# Side-chain swaps in a minibinder against an Eggerthellaceae acyltransferase

A lysine on one of the target's helices marks this binding site, with a small hydrophobic patch and several glutamates nearby. The target is an Eggerthellaceae protein, or possibly one domain of it, classed among sortase and related acyltransferases.

Target sequence: MVKPARKDAPMALEIRPYREEDLAGMLKVWNEVVEGGEAFPQIEPLTLEKAAEFFAAQTLSVVADLDGKVMGLYVLHPNNVGRCAHVGNASYAVASSVRGLGLGRALVEDSLAQAARKGFRGLQFNAVVAGNAGAIHLYEDLGFVRVGTVPGGFVNFMGGYEDIHIYYRDCVDTRRPC

Starting minibinder, with 64 residues and two helices: MSELEEIKEKLEEIMRQLDDIMDIIAKAMNNGEYKEEAIEMFDDVSEIYNAVLRAYRKVEYLLR

A model of the two together, with the target as the first chain:
Amino acid sequence: MVKPARKDAPMALEIRPYREEDLAGMLKVWNEVVEGGEAFPQIEPLTLEKAAEFFAAQTLSVVADLDGKVMGLYVLHPNNVGRCAHVGNASYAVASSVRGLGLGRALVEDSLAQAARKGFRGLQFNAVVAGNAGAIHLYEDLGFVRVGTVPGGFVNFMGGYEDIHIYYRDCVDTRRPC
Amino acid sequence: MSELEEIKEKLEEIMRQLDDIMDIIAKAMNNGEYKEEAIEMFDDVSEIYNAVLRAYRKVEYLLR
Repeated sequence: MVKPARKDAPMALEIRPYREEDLAGMLKVWNEVVEGGEAFPQIEPLTLEKAAEFFAAQTLSVVADLDGKVMGLYVLHPNNVGRCAHVGNASYAVASSVRGLGLGRALVEDSLAQAARKGFRGLQFNAVVAGNAGAIHLYEDLGFVRVGTVPGGFVNFMGGYEDIHIYYRDCVDTRRPC
Repeated sequence: MSELEEIKEKLEEIMRQLDDIMDIIAKAMNNGEYKEEAIEMFDDVSEIYNAVLRAYRKVEYLLR
């Protein structure tokens, strides 16, 4: 019997709704992306109290649990109000220490399924920074379409202006009831 | 190694230690002892981490 070439024990990845005990880990991952100043429009990091309020207010907040640690997350909510509320929006955060392990893809795939289950007809991203080639490739590979670009719509951590792309995907393939 | 590379390495070690401290505080908080104090301590250490990360990003920018 041939074992695979030497590798560490398999990491157990679970994509699941958040629990109260996840808040500290979620805050660390969220604030890392906020402080990076290259992906999220938010400038202000969360405190634990504000994180508890923020994640509870979402339609759904989901974690990537990797070997018992929160290493990624997404939030899901309506993209806009009223007659536009049937389109969802999601934000994804992955800890820099575990990038390249497929967590981002797993989170986006889960969000498409959950958006359909929550009654959204599609997902829209309003501010995909043009320099974020990794996110762009992932979204397009998963069937998101670039519907527009806002020139200079993002100010990065060094004060430079970058373009942002608007992306959209129907949840038609994931809207079927479970 | 340049001074900026040495600064980068030192900031990385500081961030690793602060991350470990936050994990310890979170475990104590989830176990219920000193919950209000642990919440405040977690937010204090997180603020320090965020400040170090901002300095780290500037060093990365200067090294590119």

All structures and outcomes here are computed by a structural model, so they are plausible but unmeasured. At each step, a script makes one or more swaps in the binder that is the running best.

## 1. R57V

Binder R57, on helix 2, lies against target G36 and F157. With valine there, the design is about as likely to bind, by the model, and the start remains the running best. V57 keeps F157 but loses G36, while binder K58 settles against F157 and may compensate.

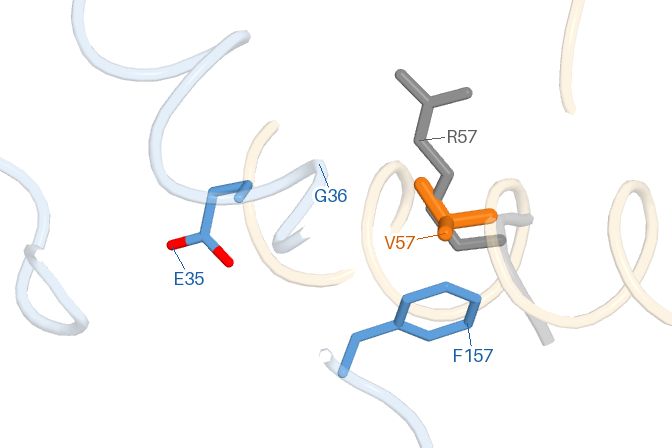
R57V near target E35, G36 and F157, with the old side chain gray, the new one orange and target residues blue. The close-ups each come from a single predicted structure, whose polar contacts are dashed; only those that persist from model to model count as bonds in the text.

## 2. A26Q

Binder A26, on helix 1, only grazes target A24. The model finds binding less likely with glutamine, and the swap is dropped. Q26 presses on A24, while binder N30 loses its packing on target E21 and its hydrogen bond to that backbone. The longer side chain may prop the helix away.

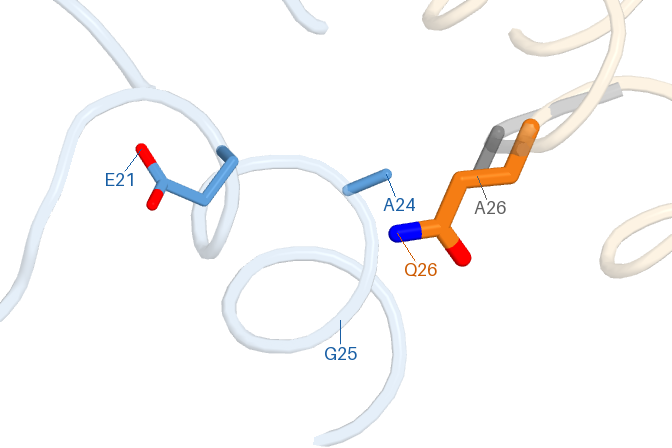
A26Q beside target E21, A24 and G25.

## 3. F42M and K58L

On helix 2, binder F42 nestles among target A24, L27, K28 and L48, while K58 skims target F157 and M158. The pair makes predicted binding far less likely and is discarded. The model cannot place this variant reliably. Disturbed packing at position 42 is plausible, but neither swap is isolated.

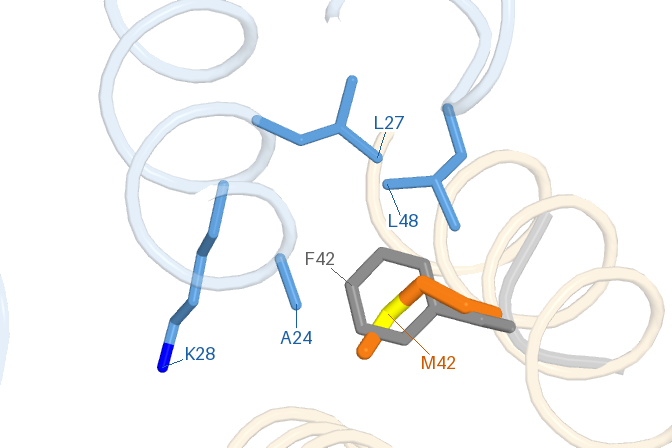
F42M among target A24, L27, K28 and L48.

## 4. S46N and L53Y

Binder S46 just reaches target L27 and N31, and L53, further along helix 2, rests on target E32 and E35. By the model, the variant is far more likely to bind, and it becomes the running best.

N46 hydrogen bonds to N31, and Y53 adds target G36 to the leucine's contacts. The unchanged binder Y49 now packs against E32 and hydrogen bonds to it. Larger side chains with polar ends probably fit this polar helix face better, although neither swap can be credited alone.

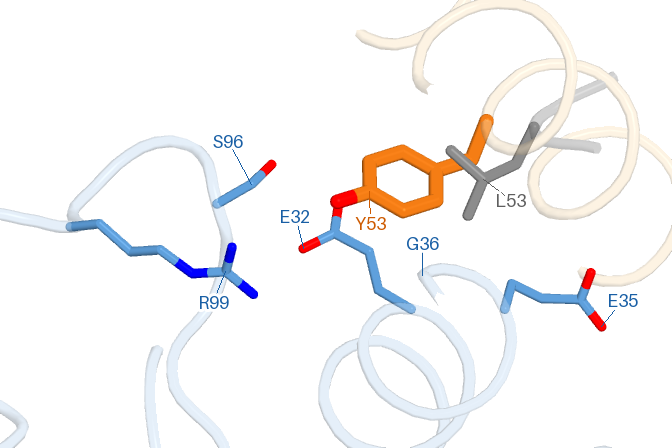
L53Y with target E32, E35, G36, S96 and R99.

## 5. Y53Q and R57Y

Binder Y53 covers target E32, E35 and G36, while R57 touches target G36 and F157 and now has a salt bridge to E38. Binding becomes far less likely in the model, so neither swap is kept. No dependable pose emerges. Losing the ring at 53, losing the charge at 57 or crowding by the new tyrosine could each contribute.

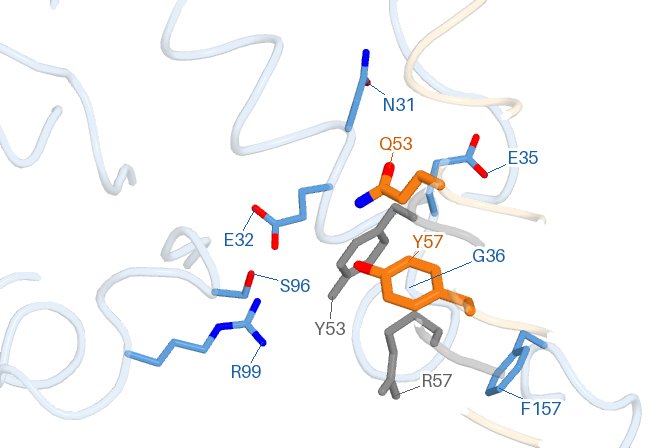
Y53Q and R57Y near target N31, E32, E35, G36 and F157.

## 6. M22E

Binder M22, on helix 1, leans on target K28. Glutamate leaves the predicted chance of binding about the same, and methionine stays. E22 keeps the packing and adds a salt bridge, perhaps of little value because binder D19 and D23 already pair with K28.

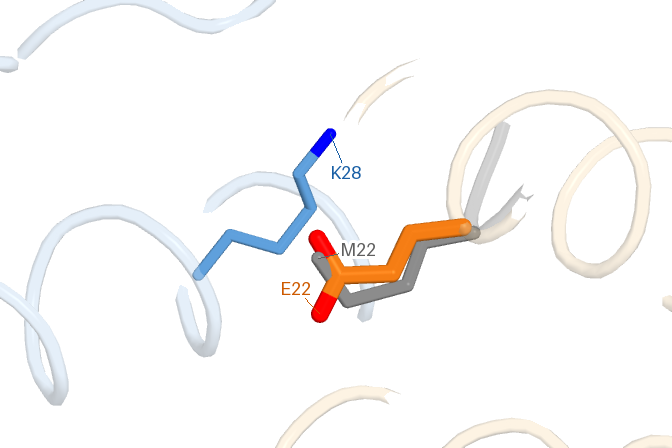
M22E beside target K28.

## 7. N50L

Binder N50, midway along helix 2, contacts target E35. The leucine variant is more likely to bind, by the model, and takes over as the running best. L50 spans target N31, E35 and P45, although binder Y53 loses target G36. Leucine probably covers the proline ring and the carbon portions of the polar side chains, which offer nonpolar surface of their own.

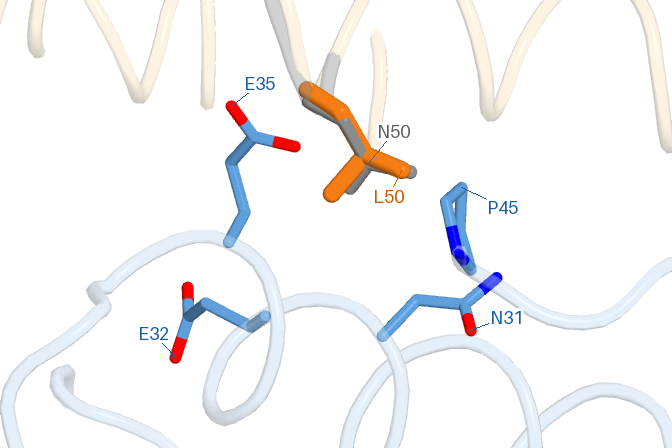
N50L with target N31, E32, E35 and P45.

## 8. M29I

Binder M29, on helix 1, sits against target L48. The model rates binding about equally likely with isoleucine, which is not adopted. The shorter I29 hardly reaches L48, but binder N30 gains a hydrogen bond to the backbone of target E21, possibly offsetting the loss.

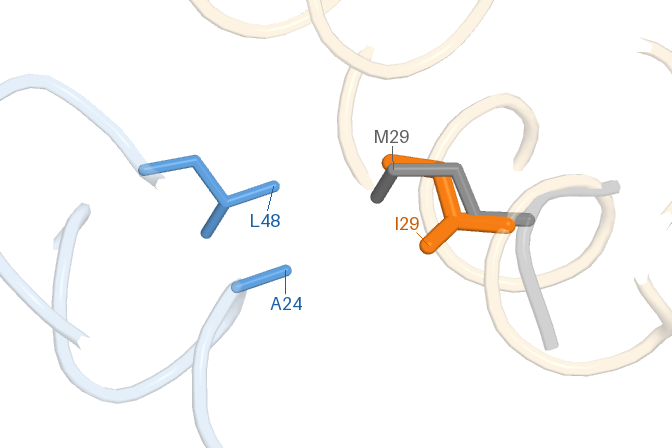
M29I near target A24 and L48.

## 9. Y56H

Binder Y56, on helix 2, has no lasting contact with the target. The modelled likelihood of binding hardly moves, and the running best stands. Histidine also stays clear of the target, which probably explains the indifference.

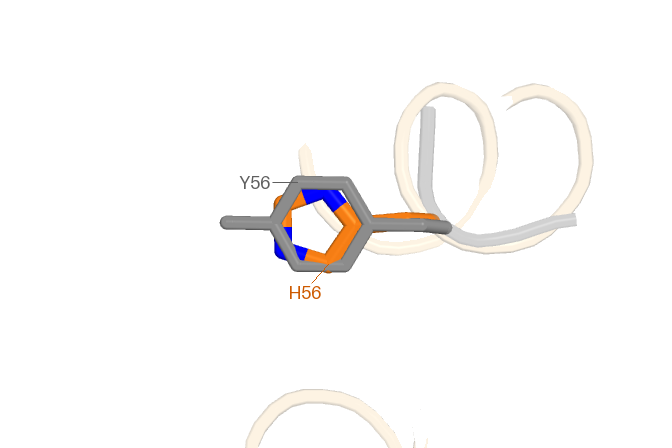
Y56H, with no target residue close enough to draw.

## 10. K27D

Binder K27, on helix 1, does not steadily engage the target. Reversing its charge leaves the design about as likely to bind, by the model, so lysine remains. D27 finds no partner either, suggesting that charge matters little here.

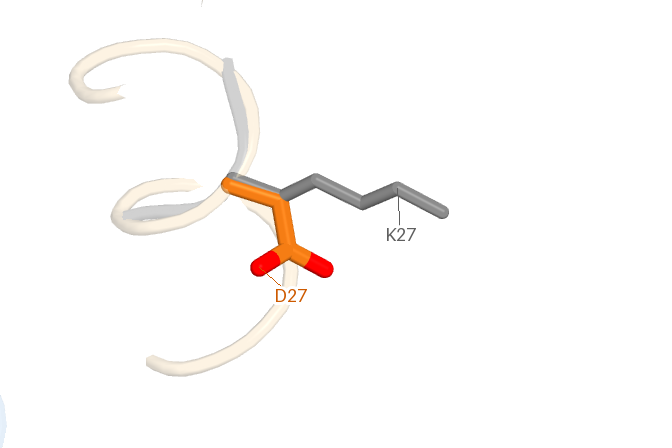
K27D, with no target residue within drawing range.

## 11. L50K

Binder L50 lies across target N31, E35 and P45. With lysine, the model judges binding far less likely, and leucine is retained. K50 keeps E35 and P45, loses N31 and forms no salt bridge despite the neighboring glutamate. Since both neutral residues fare better here, partial burial of an unpaired charge may be the cost.

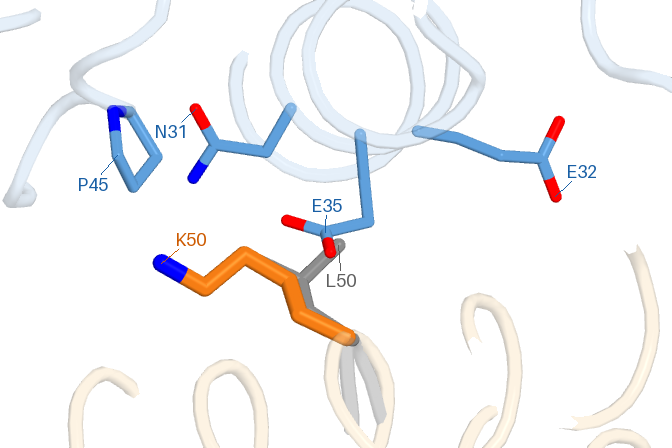
L50K with target N31, E32, E35 and P45.

## 12. E47M and K58I

On helix 2, binder E47 lacks a steady partner, and K58 brushes target F157 and M158. Predicted binding is about as likely after both swaps, and neither is carried forward. M47 reaches target P45, while I58 only grazes F157. These contacts may be too peripheral to matter.

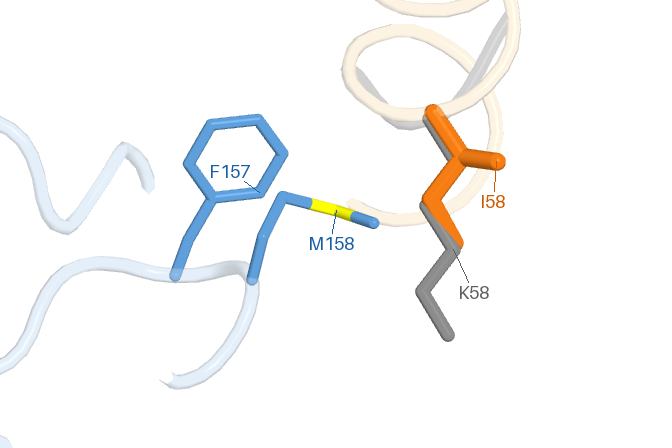
K58I beside target F157 and M158.

## 13. D19E

Binder D19, on helix 1, forms salt bridges with target K28 and K69. Glutamate makes the design less likely to bind, by the model, and is rejected. E19 loses those bridges and lies near the like charge of target E32. The extra methylene apparently carries the carboxylate out of position.

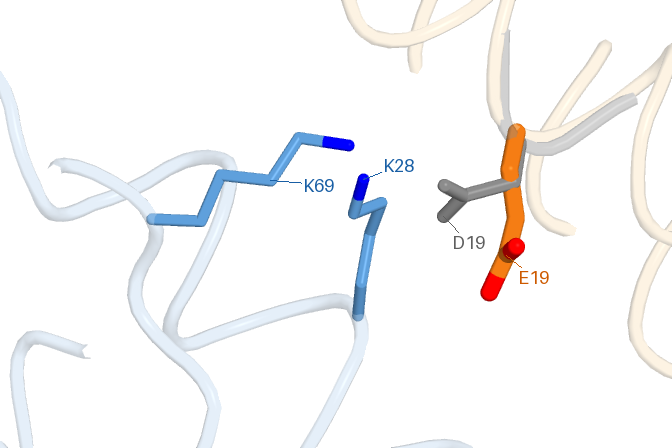
D19E near target K28 and K69.

## 14. F42E and D43E

Binder F42 occupies the patch of target A24, L27, K28 and L48. Its neighbor D43 touches target T47 and hydrogen bonds to the L48 backbone. The computed chance of binding falls sharply, and the pair is dropped. The variant's placement is uncertain. A carboxylate on the largely hydrophobic patch is a likely cause, though the longer acid at 43 may share the blame.

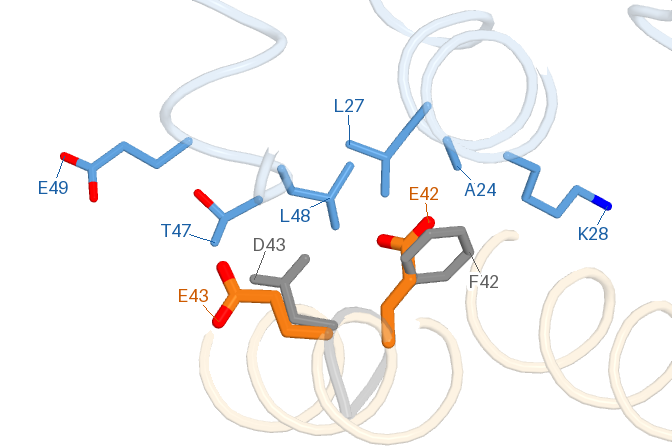
F42E and D43E laid onto the earlier design's pose, with target A24, L27, K28, T47, L48 and E49.

## 15. D43P

This step replaces only binder D43, the partner of target T47 and the L48 backbone. According to the model, the variant is less likely to bind, so aspartate stays. P43 makes no stable target contact, although binder M29 gains target A24 and binder N30 hydrogen bonds to the backbone of target E21. These gains seem not to repay the lost hydrogen bond, and proline may also strain helix 2.

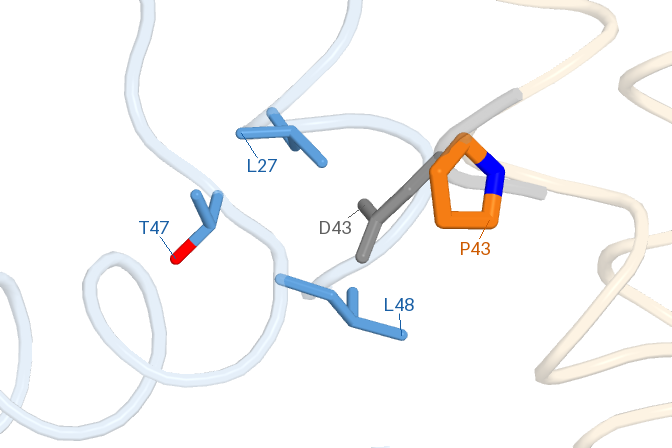
D43P near target L27, T47 and L48.

## 16. K35R and E40K

In the running best, neither binder K35 nor E40, both on helix 2, holds a target contact. The model sees little change in how likely binding is, and both swaps are set aside. R35 only brushes target E20 and K40 stays unengaged, which probably leaves the interface much as it was.

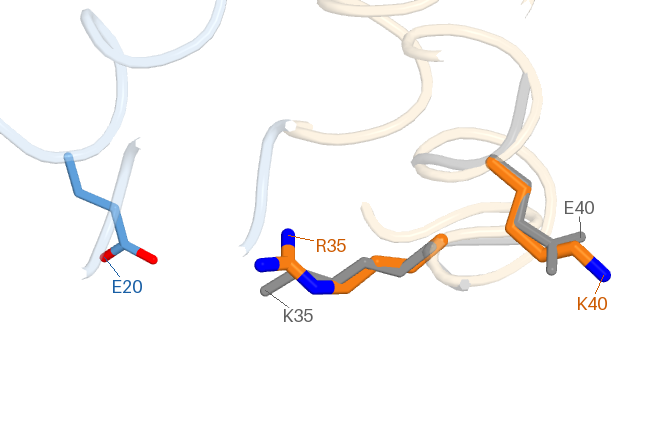
K35R and E40K with target E20.

## 17. F42L

Binder F42, which meets target A24, L27, K28 and L48, is now swapped alone. The design is about as likely to bind, by the model, and phenylalanine is kept. L42 loses K28 but holds the rest, and binder N30 gains a hydrogen bond to the backbone of target E21. The patch appears not to require an aromatic ring.

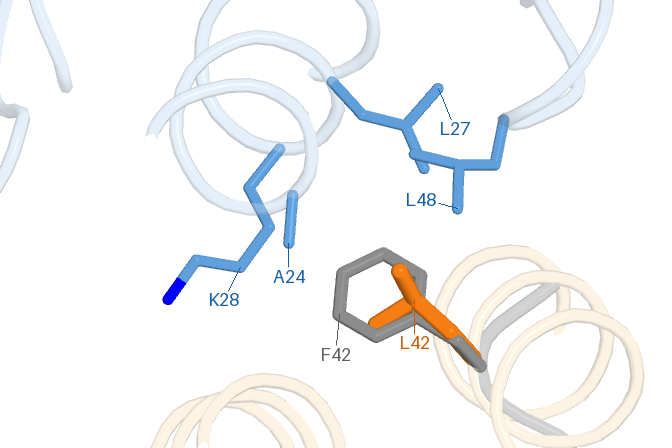
F42L among target A24, L27, K28 and L48.

## The resulting design

The overall best carries S46N, N50L and L53Y. By the model, it is far more likely to bind than the start, and its interface is confidently predicted.

Final sequence: MSELEEIKEKLEEIMRQLDDIMDIIAKAMNNGEYKEEAIEMFDDVNEIYLAVYRAYRKVEYLLR

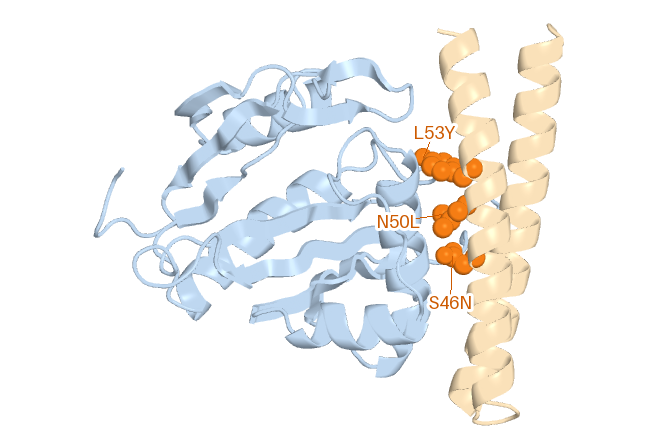
The final complex, with the target pale blue, the binder pale orange and side chains that differ from the start as orange spheres.

## What this target wants from a binder

The predictions favor phenylalanine or leucine at binder position 42, over target A24, L27 and L48, and leucine at 50, against target N31, E35 and P45. They also favor asparagine at 46 and tyrosine at 53, introduced together, which join binder Y49 along the target helix bearing N31, E32 and E35.

Aspartate suits binder position 19, where it joins D23 in pairing with target K28 and K69, and position 43, where it meets the backbone of target L48. Binder R54, R57 and R64 pair with target glutamates and Y61 covers target F157 and M158, but their individual value is not established.

The model disfavors glutamate at binder position 19, glutamine at 26, proline at 43 and especially lysine at 50. It also strongly disfavors F42M with K58L, F42E with D43E, and Y53Q with R57Y. Another acid beside target K28, or swaps away from the interface, bring no clear predicted gain.